Scientist: The target is a mycothiol acetyltransferase from Bacillota, possibly one domain of it: MVELITAFDKAIIRRLVELEADAFGAGGMNEWQLVPLIRHGHVYVTRKAGEVIGAVQYMLDWHNPKKAYMIGVSIAKEQRGQGVGTGFIKETFTPLAAEGIEEVELTVDPANAAAVKVYKGKLGFTVTEFRRDEYGDGEDRLVMKLSLKKCK

The starting design is a 91-residue minibinder: SKMFKQVRNFIDFLEEEAGNPAAFEFNLFILKQLKKILKDYPEAKKVVEEMIKLQTKVIDKKSMTKKEEKKFRKLLKKLRKIVEKEEAENQ

Co-folded model of the target and the binder:
Amino acid sequence: MVELITAFDKAIIRRLVELEADAFGAGGMNEWQLVPLIRHGHVYVTRKAGEVIGAVQYMLDWHNPKKAYMIGVSIAKEQRGQGVGTGFIKETFTPLAAEGIEEVELTVDPANAAAVKVYKGKLGFTVTEFRRDEYGDGEDRLVMKLSLKKCK
Amino acid sequence: SKMFKQVRNFIDFLEEEAGNPAAFEFNLFILKQLKKILKDYPEAKKVVEEMIKLQTKVIDKKSMTKKEEKKFRKLLKKLRKIVEKEEAENQ
């Protein structure tokens, strides 16, 4: 079951930073990125036995507020494998659609064939664009989109 | 192996998206990755190099004809067969 973080809580923020570091190392988000996303975006979490084991961050497209951008997904190392991240992400689509979001966009490392296969095959995303040097020299991104207009 | 699983995932994507203009740039990226990954497999690398030439032309003219798509898919089938043979020999 997914939970939208709506209250500011230092313990939850610390846990989210932990998840980012476990997933992405030094490149993970810290408080400076996560706090604004909690206050002005959407941060969903999933729990197991009371412990936050996954998080996903969304922001609205400034020019199309019916479009949400999925910034990142982190899953606790012990929970990584088939199904946990996929199911968690899928569960966020219902509350997003209920808020009037019609489209989700993400970018993914184009060299990560497994992730592309999951987003395309299990979550229904389609390839829409390839962006060269999106995050700096050599940091290419594959853009994928999913329509939520058929989600109920 | 992990390498052959990655190669199969890329081949699967190319098979599904060969004629999709939104994927043309990514398909070229994939083929360049496959060339690097398969550097020690000359037969496979040669097929990938031929696919890169075709895909580059497709990107330059921003279209893929039915004849070009058929050729691309034929090369892709050949590549899959070579990779399957190489994977079996490395078991």
């Amino acid at each position: 079951m997914v939970e939208l973080i709506t209250a500011f809580d230092k313990a939850i923020i610390r846990r989210l930073v932990e998840l980012e570091a476990d997933a992405f190392g030094a490149g993970g988000m810290n408080e400076w990125q996560l706090v604004p996303l909690i206050r002005h975006g959407h941060v969903y979490v999933t729990r197991k036995a009371g412990e936050v084991i996954g998080a996903v961050q969304y922001m609205l497209d400034w020019h199309n507020p019916k479009k949400a951008y999925m910034i990142g997904v982190s899953i606790a190392k012990e929970q990584r494998g088939q199904g946990v991240g996929t199911g968690f992400i899928k569960e966020t689509f219902t509350p997003l659609a209920a808020e009037g979001i019609e489209e989700v966009e993400l970018t993914v490392d184009p060299a990560n064939a497994a992730a592309v296969k999951v987003y395309k095959g299990k979550l229904g995303f389609t390839v829409t664009e390839f962006r060269r040097d999106e995050y700096g020299d050599g940091e290419d991104r594959l853009v994928m989109k999913l329509s939520l207009k058929k989600c109920k | 192996s992990k390498m052959f699983k990655q190669v199969r995932n890329f081949i699967d994507f190319l098979e599904e998206e060969a004629g999709n203009p939104a994927a043309f740039e990514f398909n070229l990226f994939i083929l360049k990755q496959l060339k690097k990954i398969l550097k020690d497999y000359p037969e496979a690398k040669k097929v990938v190099e031929e696919m890169i030439k075709l895909q580059t032309k497709v990107i330059d003219k921003k279209s893929m004809t039915k004849k070009e798509e058929k050729k691309f898919r034929k090369l892709l089938k050949k590549l899959r067969k070579i990779v399957e043979k190489e994977e079996a020999e490395n078991q």

Where do they meet?

Colleague: The structures and outcomes here are all computed predictions, not measurements. Residues numbered 110 and above are the target's. The binder's first helix lies against a target helix bearing Ala113, Val116, Lys117 and Lys120. Its second helix covers loop residues Pro110 and Ala111 and strand residues Thr128, Phe130 and Leu142, with Arg132 alongside.

Scientist: For the first step, should I prioritize Gln6Phe?

Colleague: No, predicted binding falls. Gln6, in the first helix, hydrogen-bonds to the backbone of Ala111. A phenyl ring cannot do that, which may matter, but the variant has no reliable modelled position on the target.

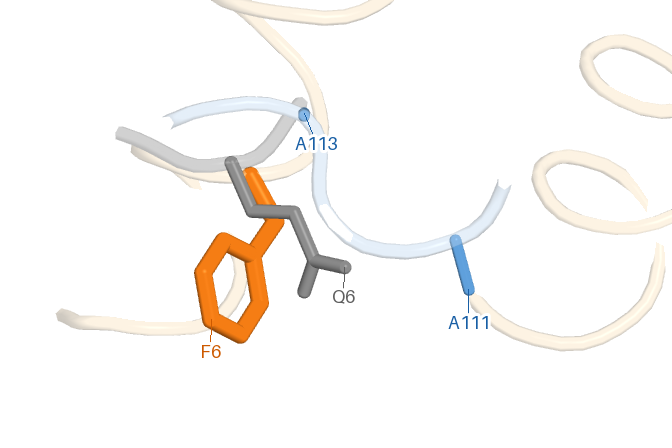
Gln6Phe near Ala111 and Ala113, with the old side chain gray, the new one orange and target residues blue. Only one of the repeated predictions is pictured each time, with dashes for its possible hydrogen bonds; the text goes by what most predictions agree on, which may be fewer bonds.

Scientist: Were the binder to carry Glu17Ala, how would it fare?

Colleague: Likely worse than the parent, meaning the best design so far. Glu17, in the first helix, forms a salt bridge with Lys120. Losing that charge pair is a plausible cause, though the new arrangement is uncertain.

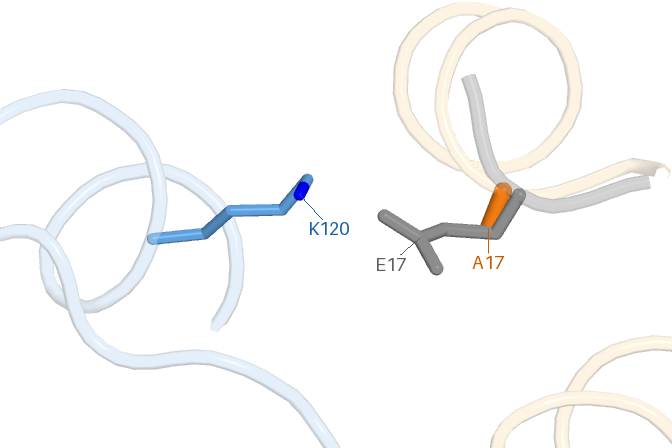
Glu17Ala beside target Lys120.

Scientist: Does Phe29Tyr retain less affinity than the parent?

Colleague: No, it is predicted to retain about the same. At this second-helix position, either ring rests against Pro110, Ala111 and Phe130, so the hydroxyl seems to add little. Phe29 stays.

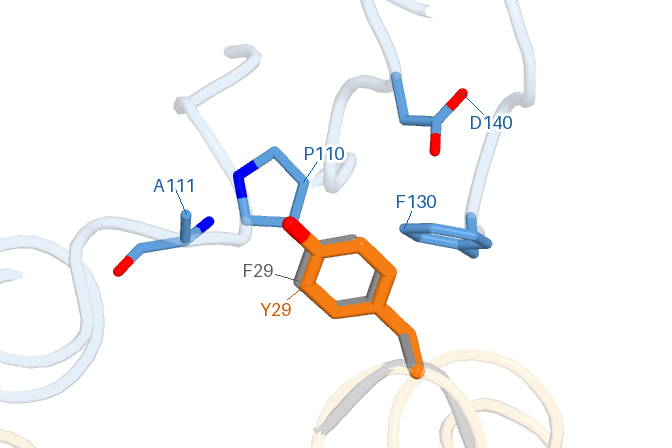
Phe29Tyr with target Pro110, Ala111, Phe130 and Asp140.

Scientist: Should I prioritize Phe10Ile with Asp12Ser?

Colleague: No, expected binding drops. In the parent's first helix, Phe10 covers Ala111 and Ala113 while Asp12 pairs with Lys117. The variant gives up both a ring and a charge, and cannot be placed with confidence. Either loss could be responsible.

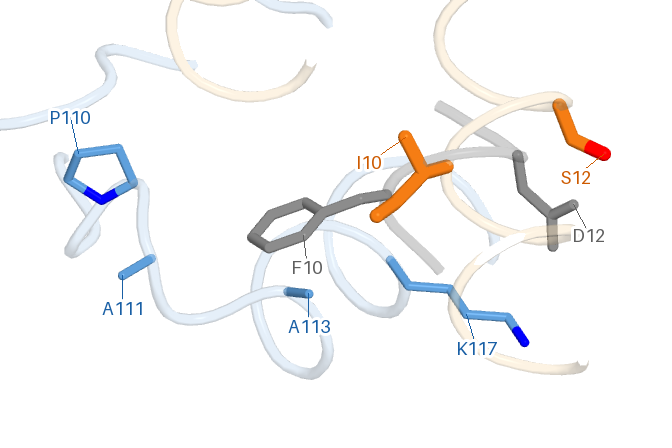
Phe10Ile and Asp12Ser with target Pro110, Ala111, Ala113 and Lys117.

Scientist: How would a binder carrying Phe29Met fare?

Colleague: Likely far worse than the parent. Methionine is hydrophobic, but its flexible chain may be a poor substitute for a flat ring against Pro110 and Phe130. Its own contacts remain unresolved.

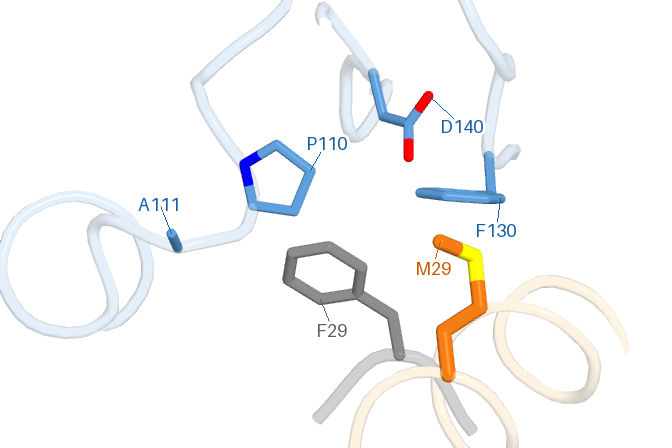
Phe29Met with target Pro110, Ala111, Phe130 and Asp140.

Scientist: Does Phe29Asn retain less affinity?

Colleague: Yes, far less is predicted. Again no dependable arrangement emerges, but a short polar amide presumably covers that nonpolar patch poorly.

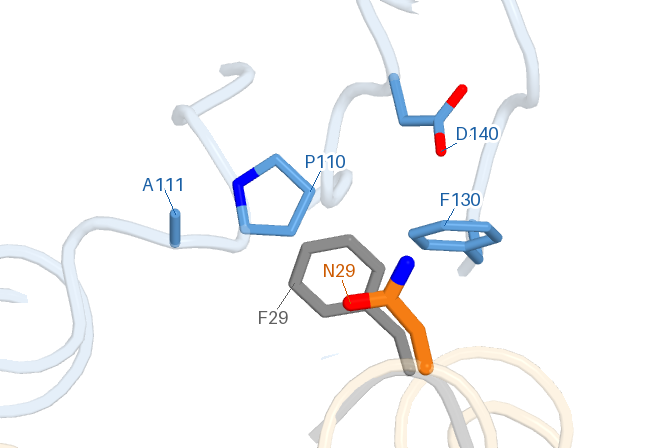
Phe29Asn with target Pro110, Ala111, Phe130 and Asp140.

Scientist: Is Asn9Trp one to prioritize?

Colleague: Yes, predicted binding rises, and it becomes the parent. Asn9, in the first helix, touches Ala113 and hydrogen-bonds to Lys117; tryptophan lies against Val116 and Lys117. Its broad surface apparently outweighs losses nearby: Gln6's hydrogen bond, Phe10's contact with Ala111 and Asp12's salt bridge.

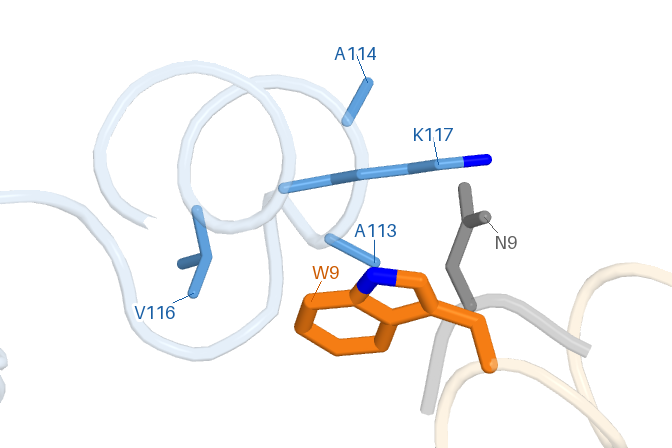
Asn9Trp with target Ala113, Ala114, Val116 and Lys117.

Scientist: Were that parent to carry Phe13Leu, how would it fare?

Colleague: Likely far better, and the change is kept. Phe13 reaches from the first helix to Lys120 and Val127, whereas leucine nestles among Ala113, Val116, Lys117 and Lys120. Trp9 also gains Ala114, Phe10 regains Ala111, and Asp12 pairs with Lys117 again. The smaller, branched side chain may let the binder and target helices fit together better.

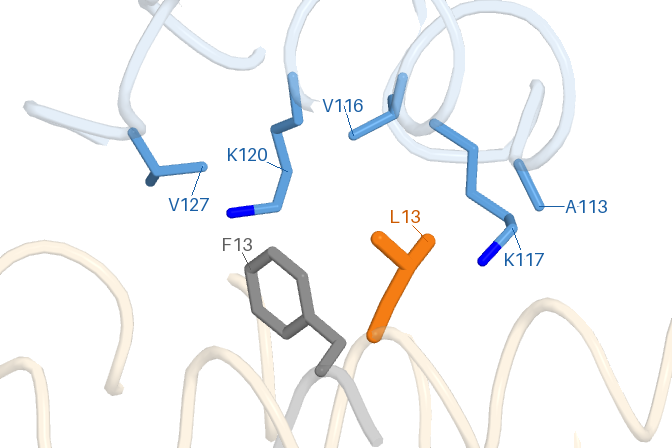
Phe13Leu with target Ala113, Val116, Lys117, Lys120 and Val127.

Scientist: Does Trp9Asp with Val48Ile retain less affinity?

Colleague: No, it is predicted to hold more, and both changes carry forward. Tryptophan's spread across Ala113, Ala114 and Lys117 gives way to a salt bridge with Lys117, which now has two acidic partners. Position 48, in the third helix, makes no lasting target contact either way. The bridge is the more visible explanation, but this step cannot separate the two changes.

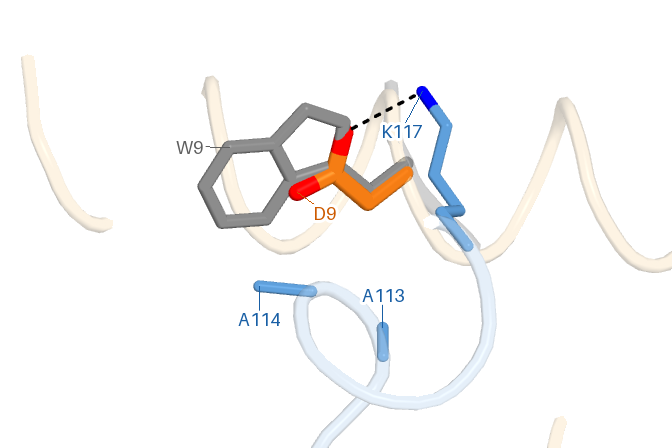
Trp9Asp with target Ala113, Ala114 and Lys117.

Scientist: Should I prioritize Leu13Ala with Phe26Leu?

Colleague: No, predicted binding falls steeply. Alanine loses leucine's hold on the target helix. In the binder's second helix, Leu26 keeps Val127, Phe130 and Leu142 but misses Pro110 and Val116. Asp9 also packs less against Lys117, and the binder's loop residue Asn20 loses its hydrogen bond to the Val127 backbone. Both smaller side chains probably leave gaps, though their shares of the damage are unknown.

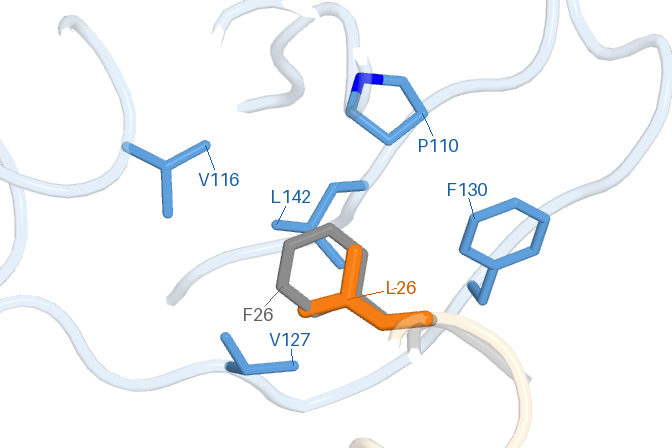
Phe26Leu with target Pro110, Val116, Val127, Phe130 and Leu142.

Scientist: How would the binder fare with Glu16Leu and Ala23Thr?

Colleague: Likely worse than the parent. Leu16, in the first helix, still touches Lys120 but cannot keep glutamate's salt bridge. Thr23, in the second, meets Val127, which alanine only grazes, and Asp9 gains Ala113. However, Leu13 loses Lys120, and both Glu17 and Asn20 lose their contacts with Val127. The added packing seems not to repay these losses, but neither change can be singled out.

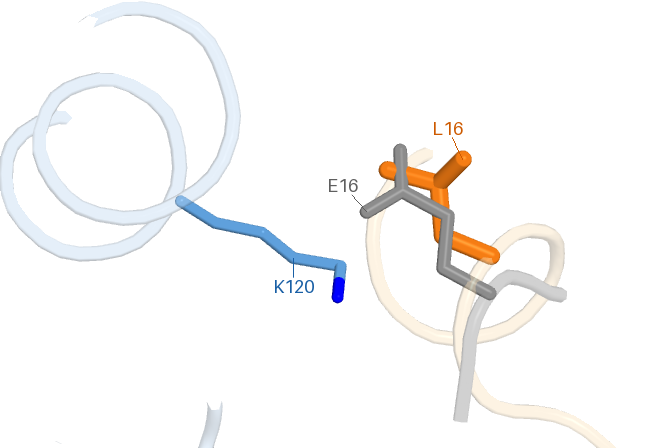
Glu16Leu beside target Lys120.

Scientist: Does Phe10Leu retain less affinity?

Colleague: Yes, much less is expected. Leucine keeps Ala113 but loses Ala111, suggesting that it takes the ring's reach to span both small residues. That loss alone hardly explains so large a drop.

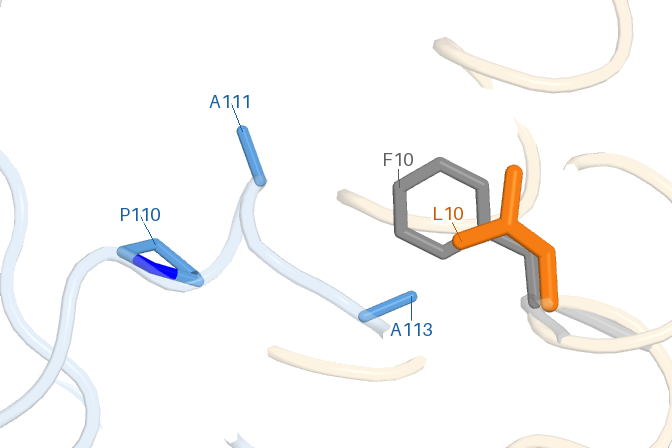
Phe10Leu with target Pro110, Ala111 and Ala113.

Scientist: Does Gln6Met deserve priority?

Colleague: Not particularly; predicted binding is about unchanged, so Gln6 stays. In this parent glutamine only brushes Ala111, and methionine makes no steady contact, so there seems little to lose.

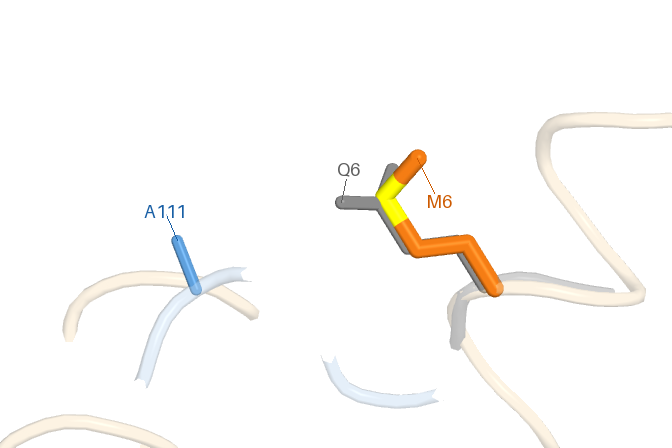
Gln6Met near target Ala111.

Scientist: Were the binder to carry Glu25Trp and Phe29Met, how would it fare?

Colleague: Likely worse than the parent. Glu25, in the second helix, touches Phe130 and pairs with Arg132; tryptophan touches both but supplies no charge. Met29 keeps the same neighbours as the ring it replaces. Since Phe29Met alone does badly in the starting design, the missing salt bridge cannot simply take the blame.

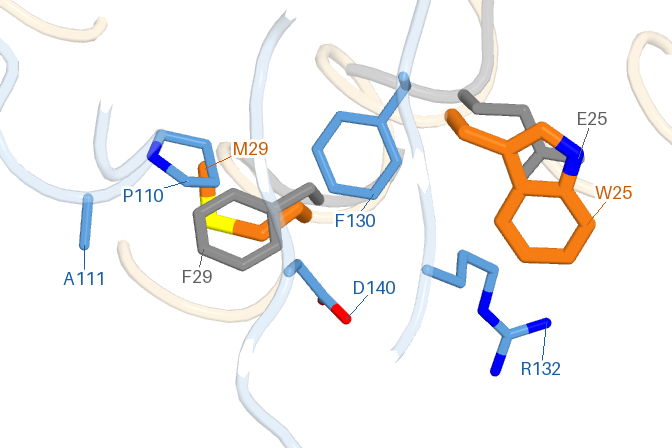
Phe29Met and Glu25Trp with target Pro110, Ala111, Phe130, Arg132 and Asp140.

Scientist: Does Val58Ile retain less affinity?

Colleague: No, modelled affinity is about the same, and Val58 stays. Neither side chain at this third-helix position keeps contact with the target, which fits that result.

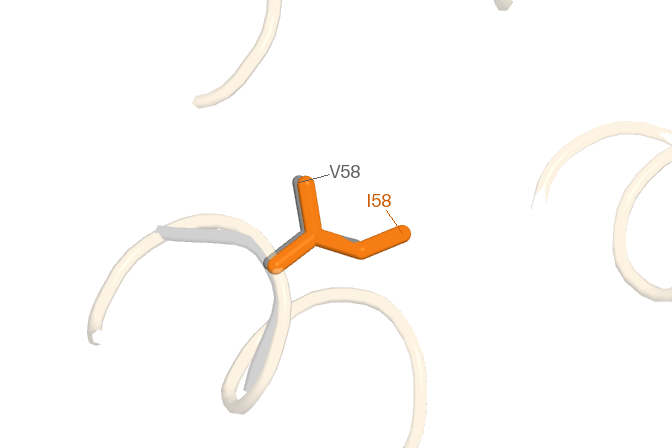
Val58Ile, with no target residue close enough to draw.

Scientist: Should I prioritize Phe29Asp?

Colleague: No, computed binding falls. Aspartate keeps Phe130, loses Pro110 and Ala111, and brings its negative charge close to Asp140. Reduced packing and charge repulsion may both contribute.

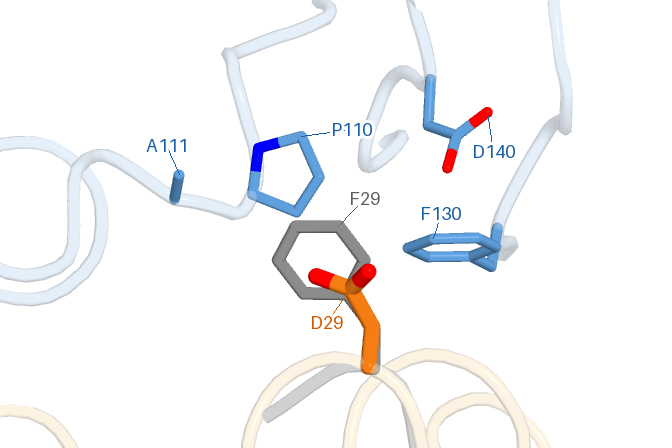
Phe29Asp with target Pro110, Ala111, Phe130 and Asp140.

Scientist: How would a binder carrying Asp9Phe fare?

Colleague: Likely worse than the parent. The ring touches Ala113, Ala114 and Lys117 but forfeits aspartate's salt bridge. With Ile48 held constant, this suggests that charge pairing serves better here than ring packing, even though tryptophan outranks neutral asparagine.

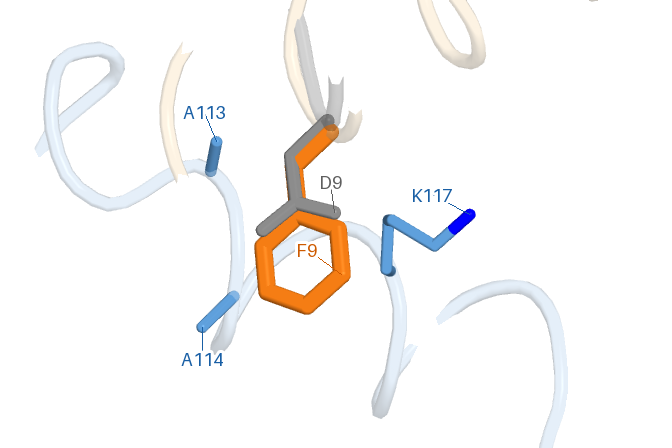
Asp9Phe with target Ala113, Ala114 and Lys117.

Scientist: Which design ranks best overall?

Colleague: The one carrying Asn9Asp, Phe13Leu and Val48Ile, predicted to bind far better than the start, with a confidently modelled interface: SKMFKQVRDFIDLLEEEAGNPAAFEFNLFILKQLKKILKDYPEAKKVIEEMIKLQTKVIDKKSMTKKEEKKFRKLLKKLRKIVEKEEAENQ

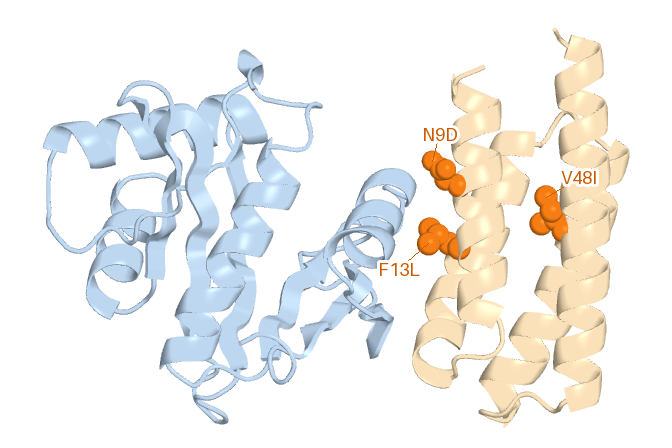
The final complex, with the target pale blue, the binder pale orange and side chains that differ from the start as orange spheres.

Scientist: So what does this target want from a binder?

Colleague: The predictions favor a closely fitted hydrophobic centre bordered by acids. In the centre, they favor leucine at 13 against the target helix, phenylalanine at 10 across Ala111 and Ala113, and phenylalanine or tyrosine at 29 against Pro110 and Phe130. Phe26 spans the target's loop, helix and strands and looks worth keeping, though its effect is never isolated.

Around these, Asp9 and Asp12 pair with Lys117, Glu16 and Glu17 with Lys120, and Glu25 with Arg132. Single changes support the acids at 9 and 17; the others rest on paired changes.

The predictions argue against neutralizing those acids, putting phenylalanine at 6 or 13, shrinking 13 and 26 together, or giving up the rings at 10 and 29.